A surface that mixes exposed aliphatic side chains with charges of both signs poses a double problem: a partner must cover the nonpolar groups without stripping the charged ones of water and leaving them unpaired. Such was this largely helical site on an HTH hxlR-type domain-containing protein from Streptomyces, approached with an 82-residue minibinder. Every structure and binding effect described here was computed, not measured.

Target sequence: MAVTTSTFDVFDRTCRSRSALENISGKWGALTLGALGDGPLRFNRLRRRVVGISEKMLTQTLRNLQRDGMVYRRASPANPPTVTYGLTPLGTEITTQVTAVLDVIARLTPDVLDARHHYDTRNCAGPGPT

Starting binder: SLTPAERQAQRSLRALRYARSQGEAAGWAYLIVLGVAPNPELLRAFYRLLAEELEQVTDPEEREMIRQVMEALRDEEARLSQ

Predicted starting complex, target first:
């Protein structure tokens, strides 16, 4: 995966590293990485752990994370075969930092939602046409 | 009077209710679970409040979301108790 020695710059929108940032900073990407932090999981177990994710969304999220080299998919040679998803070494390194951020956000979620509610009330806009 | 854990559990329930009212419960549910589960007193208080909420809510989709949150809390409790 390391094709060059040049600087990794997530602020350069033409850099592939920005695409990876978009995949891990999306709502489901970060949560899916965090959920895999304790080891590999089958699809349905992962879906149950990431509460609220749809089957379609988890499929897309895993595809994107595999494409960026953060998640692997392994089919067991057993009969019947089983499929598990886990973190690559790159994914593990990134997930350590992602989990630290998720821990903070999770702890502060009531405050975030209170702030959002206050903002929405102050604007008095209500649901308008999109 | 309410203990600190019970007061915080009420805050977590209000957060879930607000997210539900905005059609965003699916996006916030796991974060709420992750914020509650590490504190056993908070987890137990929140779980109790969710059980009460489930008795009052009739919409099938909302009931399923509440059940998913309760199941996730139990899973996290088991994982953290190792």

Binder helix 1 lay along target Pro110, Leu113 and His117. Helix 2 set Trp28 against target Thr109, Val112, Leu113 and Arg116, and Tyr30 against target Leu31, Arg49, Val50 and Val51. Each mutant was made from, and compared with, the best design so far, called the parent sequence.

Ala15Met/Tyr30Trp enlarged two binder residues: Ala15, resting on target Pro110 and Leu113, and Tyr30, between target Leu31 and the Val50 loop. The mutant scored far below the parent sequence, and no reliable complex emerged. Crowding at either position could have been responsible.

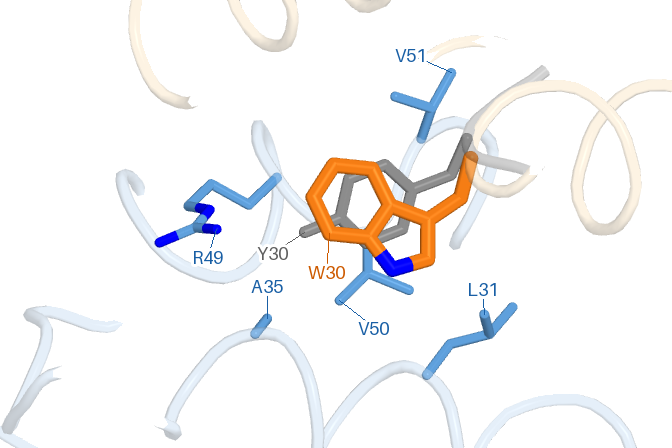
Tyr30Trp, with the old side chain gray, the new one orange, and target residues including Leu31, Arg49 and Val50 blue. The close-ups each come from a single predicted structure, whose polar contacts are dashed; the description keeps to bonds found in a majority of the models.

Gly35Trp/Gln68Val replaced a helix 2 glycine that grazed target Ala106 and Arg107 and a helix 4 glutamine that grazed target Val51 and Gly52. Predicted affinity decreased sharply, and the binder's placement became uncertain. An indole may not have fitted where glycine sat, although the valine could also have contributed.

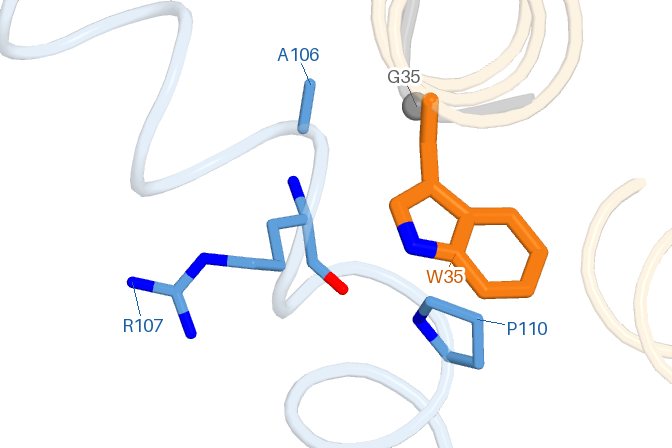
Gly35Trp beside target Ala106, Arg107 and Pro110.

Gln22Glu/Leu34Gly/Met65Tyr altered marginal contacts with target Asp120, Ala106 and the Val51 loop, respectively. It was predicted to weaken binding greatly and gave no dependable pose. Repulsion from the aspartate, a helix loosened by glycine and the bulk of tyrosine were all possible causes.

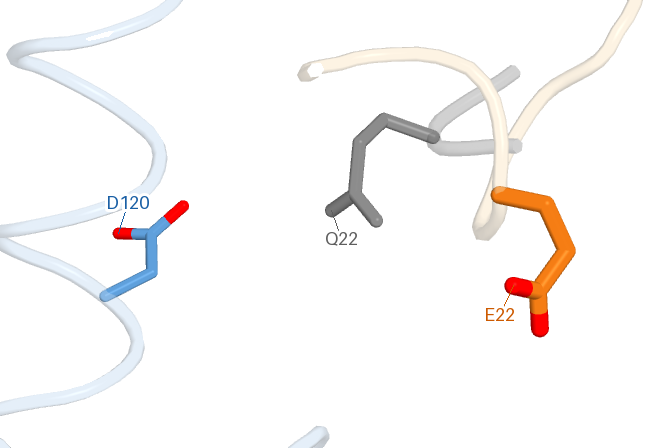
Gln22Glu near target Asp120, with the mutant laid onto the pose of the parent sequence.

Gln8Tyr/Pro38Lys changed a helix 1 glutamine that brushed target Pro110 and a loop proline with no lasting partner. This mutant scored above the parent sequence and replaced it. Tyr8 lay against Pro110 and hydrogen-bonded to the backbone of target Ala106 and Arg107, while Lys38 paired with target Asp103. Binder Arg14 also gained a salt bridge to target Asp114, though some packing by binder Ala15 and Leu31 was lost. Aromatic rings suit proline and amines suit carboxylates, so either mutation may have helped.

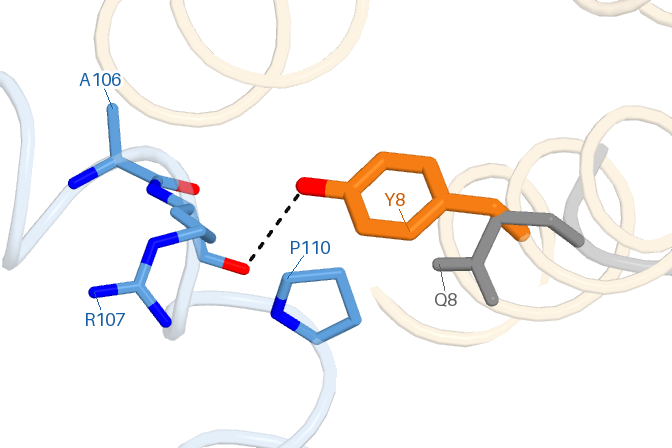
Gln8Tyr with target Ala106, Arg107 and Pro110.

Arg11Asp/Lys38Ile exchanged the helix 1 arginine that touched target Pro110 and paired with Asp111 and Asp114, along with the lysine facing target Asp103. Predicted affinity decreased steeply, with no well-defined complex. Removing two cations and adding an anion probably mismatched this acidic stretch.

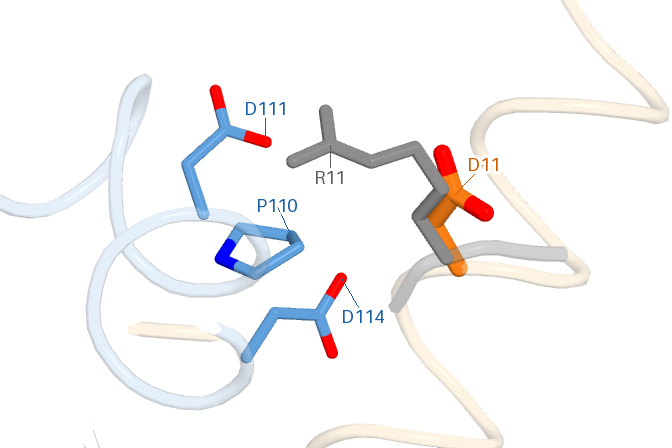
Arg11Asp with target Pro110, Asp111 and Asp114.

Lys38Leu changed only the loop residue paired with target Asp103. It scored far below the parent sequence and could not be placed reliably. Loss of the salt bridge probably mattered, but proline had supported a complex without it, so leucine may also have disturbed the loop.

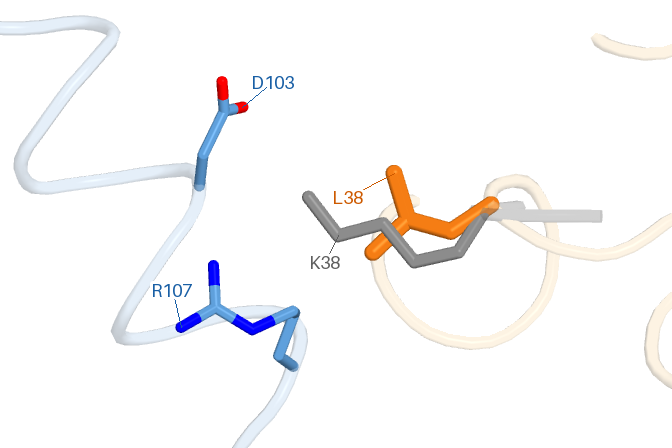
Lys38Leu near target Asp103 and Arg107.

Ser12Val substituted a helix 1 serine at the edge of target Pro110. The mutation was predicted to weaken binding. Valine made no better contact, and despite added packing elsewhere, binder Tyr8 lost its hydrogen bond to target Arg107 and binder Arg14 its bridge to target Asp114. The branched side chain may have shifted the helix.

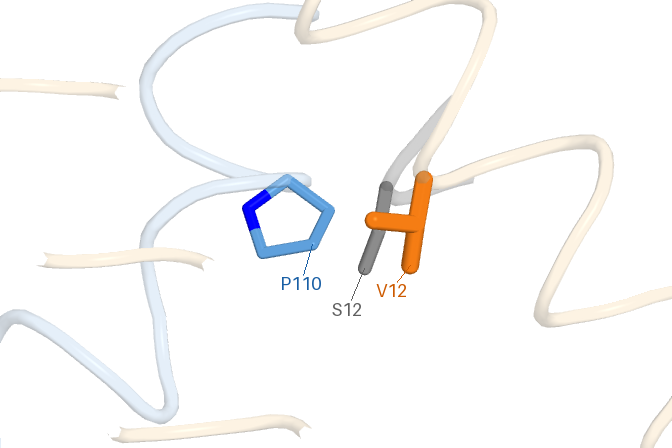
Ser12Val beside target Pro110.

Arg14Trp put an indole in place of the helix 1 arginine paired with target Asp114. Predicted affinity increased, and the mutation was carried forward. Trp14 spread over target Leu113, Asp114 and His117. Covering this surface with a broad ring apparently outweighed the loss of both binder salt bridges to Asp114, from Arg14 and Arg11, and of the contact between binder Ala15 and Leu113.

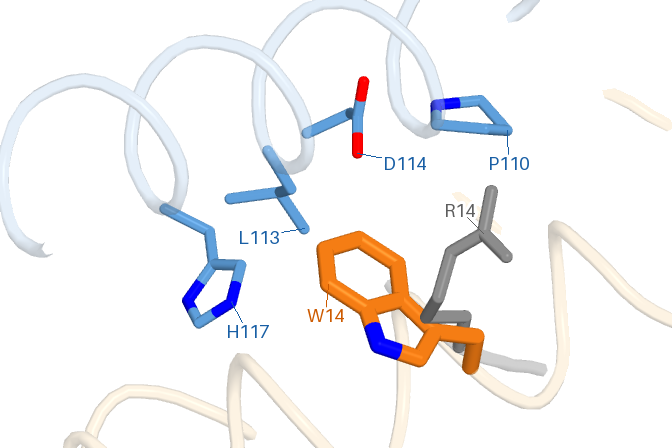
Arg14Trp with target Leu113, Asp114 and His117.

Ala26Ile/Trp28Leu redistributed bulk along helix 2, where Ala26 met target Gly52 and the target's own Trp28, and binder Trp28 covered target Thr109, Val112, Leu113 and Arg116. The pair scored far below the parent sequence and left the binding mode unresolved. Isoleucine may have crowded one site, or leucine underfilled the other.

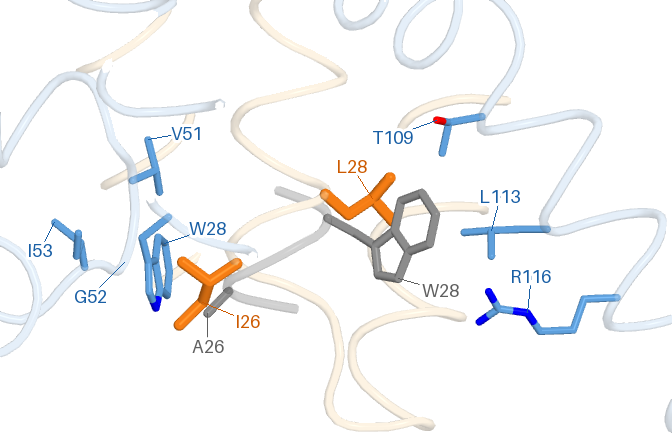
Ala26Ile/Trp28Leu among target residues including Trp28, Gly52, Leu113 and Arg116.

Glu77Asp shortened a helix 4 side chain that had no persistent target contact. Predicted affinity was essentially unchanged, and the parent sequence was retained. Aspartate likewise found no partner, consistent with a conservative exchange outside the interface.

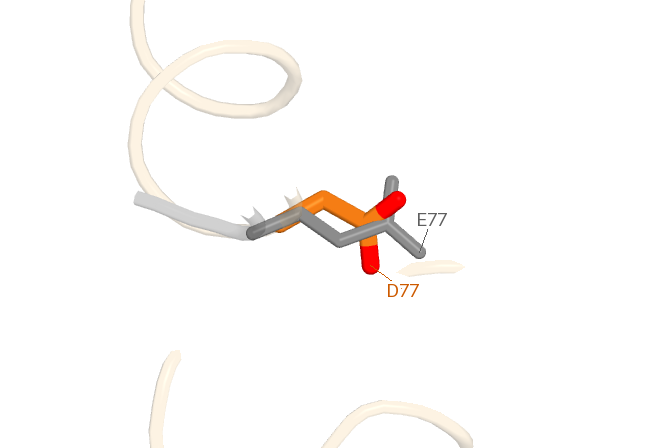
Glu77Asp, with no target residue near enough to draw.

Trp14Arg/Trp28Glu placed charges at the two binder tryptophans flanking target Leu113. It was predicted to weaken binding greatly. Arg14 only skimmed target Asp114, while Glu28 touched Leu113 and paired with target Arg116 but did not cover Thr109 or Val112. Binder Tyr18 also left Leu113. Ion pairing seemed a poor substitute for the two rings.

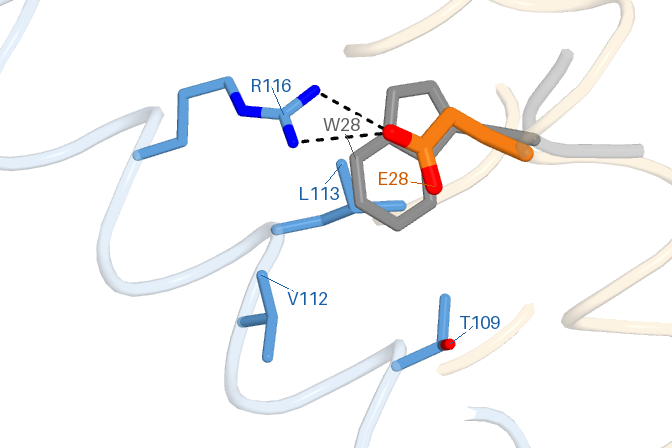
Trp28Glu with target Thr109, Val112, Leu113 and Arg116.

Trp14Ser/Trp28Gln/Ala29Trp made the same two positions polar and enlarged the helix 2 alanine resting on target Val51. Predicted affinity decreased markedly, and no trustworthy pose remained. Lost aromatic packing and crowding at the valine were both plausible, but could not be separated.

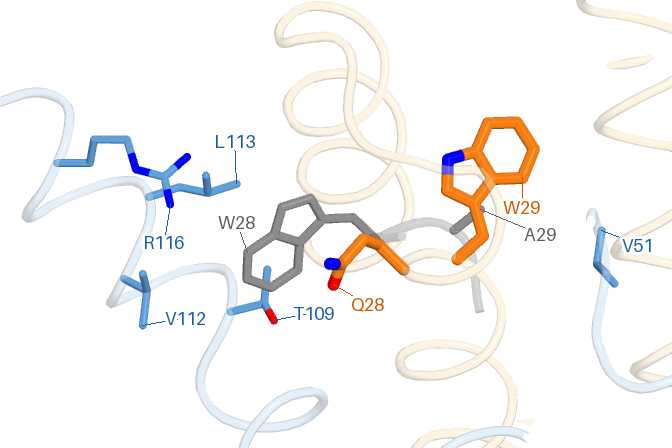
Trp28Gln/Ala29Trp near target Val51, Thr109, Leu113 and Arg116.

Trp14Asn/Glu24Tyr/Tyr30Asp changed the ring beside target His117, the glutamate paired with target Arg116 and the ring over target Leu31 and Val50. The mutant scored far below the parent sequence, without a settled orientation. Any of these losses could have contributed, as could the cost of putting aspartate against nonpolar groups.

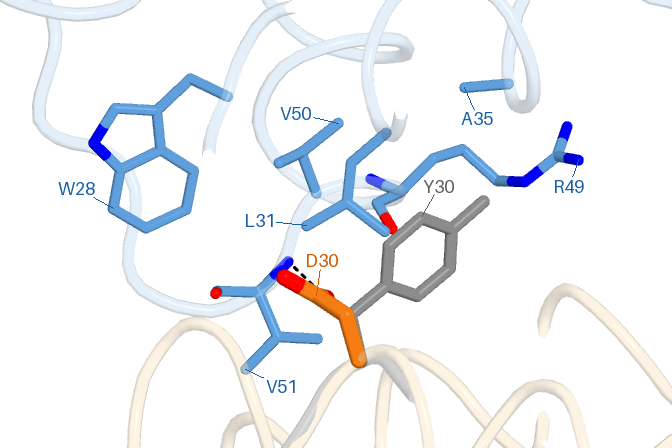
Tyr30Asp with target Leu31, Arg49, Val50 and Val51.

Trp14Arg/Leu34Arg replaced the indole on target Leu113, Asp114 and His117 and a helix 2 leucine lightly touching target Leu31 and Ala106. A large decrease in predicted affinity followed. Yet Arg14 paired with Asp114, and Arg34 met target Leu102 and Ala106 and bridged to Asp103. Binder Tyr30, however, lost target Val50 and Val51, suggesting again that added salt bridges did not repay lost packing.

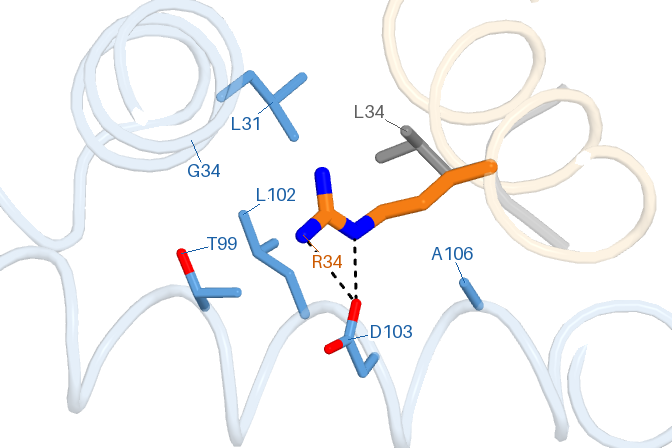
Leu34Arg with target Leu31, Leu102, Asp103 and Ala106.

Arg7Glu/Leu42Glu/Glu62Asp altered residues in helices 1, 3 and 4, none in steady contact with the target. It was predicted to strengthen binding and became the parent sequence. Glu42 formed a salt bridge with target Arg107, which also packed against binder Tyr8 and hydrogen-bonded to the backbone of binder Gly35. Glu7 and Asp62 stayed unengaged. Holding the arginine in place was a likely benefit, although the mutations were not tested separately.

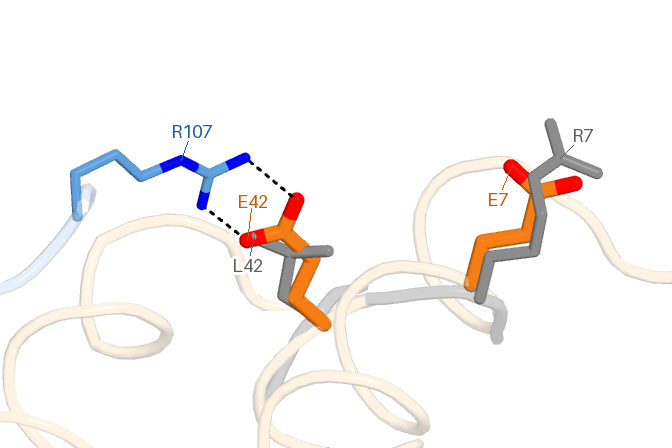
Leu42Glu and Arg7Glu, shown with target Arg107.

Glu42Trp exchanged that partner of target Arg107 for an indole. The mutant scored below the parent sequence. Trp42 found no stable contact, and Arg107 lost its packing with binder Tyr8 and its bond to binder Gly35, supporting the inference that the carboxylate had organized this corner.

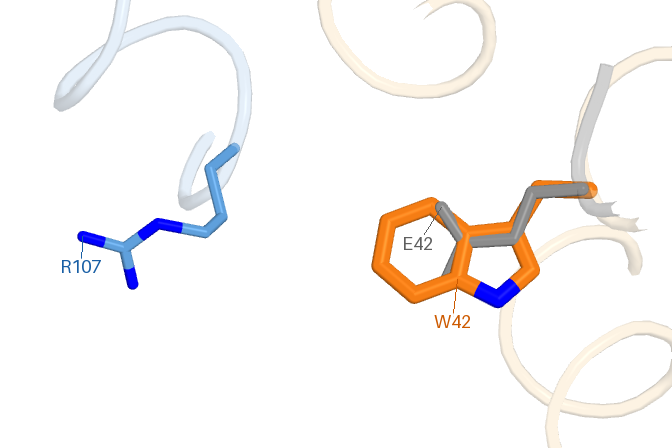
Glu42Trp near target Arg107.

Gln68Phe replaced the helix 4 glutamine bordering target Val51 and Gly52. Predicted affinity decreased greatly. Phe68 did settle against Val51, but binder Ala26 lost Gly52 and binder Glu71 lost its salt bridge to target Arg48. The ring may have displaced its neighbours; the earlier mutant containing valine here was also consistent with a preference for glutamine.

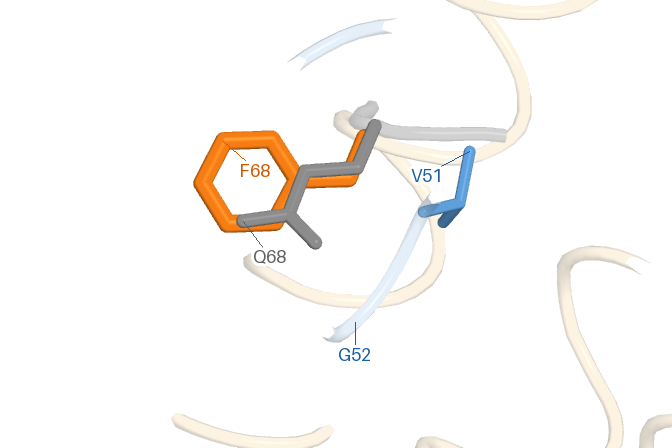
Gln68Phe beside target Val51 and Gly52.

The best design overall carried Arg7Glu/Gln8Tyr/Arg14Trp/Pro38Lys/Leu42Glu/Glu62Asp. It scored far above the starting binder, and its interface was modelled with confidence.

Final binder: SLTPAEEYAQRSLWALRYARSQGEAAGWAYLIVLGVAKNPEELRAFYRLLAEELEQVTDPEDREMIRQVMEALRDEEARLSQ

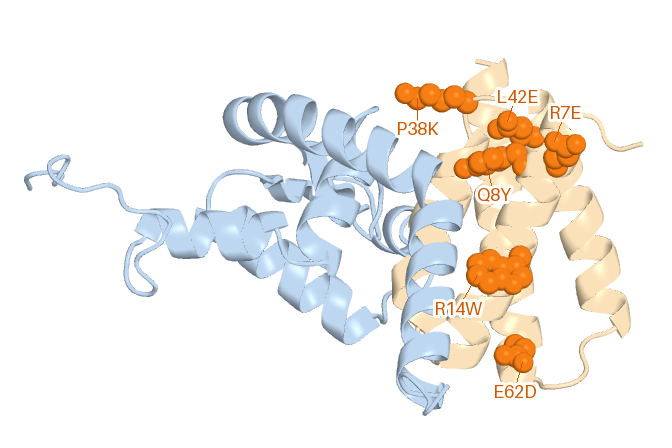
The final complex, with the target pale blue, the binder pale orange and side chains that differ from the start as orange spheres.

Taken together, the predictions favored aromatic cover for the target's nonpolar surfaces: binder Tyr8 on target Pro110, binder Trp14, Tyr18 and Trp28 around target Leu113, and binder Tyr30 on target Leu31 and Val50. Of these, only Trp14 was tested alone. Binder Leu31 and Ile32 supplied aliphatic packing on target Ile105, Ala106 and Thr109.

Around this core they favored complementary charges, most clearly binder Lys38 opposite target Asp103 and binder Glu42 opposite target Arg107. The final model also paired binder Arg11 with target Asp111, binder Glu24 with target Arg116, and the acids of helix 4 with target Arg48 and Arg49.

They disfavored trading core rings for polar or charged groups, even when salt bridges resulted, and the hydrophobic replacements tried at binder positions 12, 38, 42 and 68. Less certainly, since the evidence came from combined mutations, they favored keeping binder positions 15, 26, 29 and 35 small, where alanine or glycine already reached the target.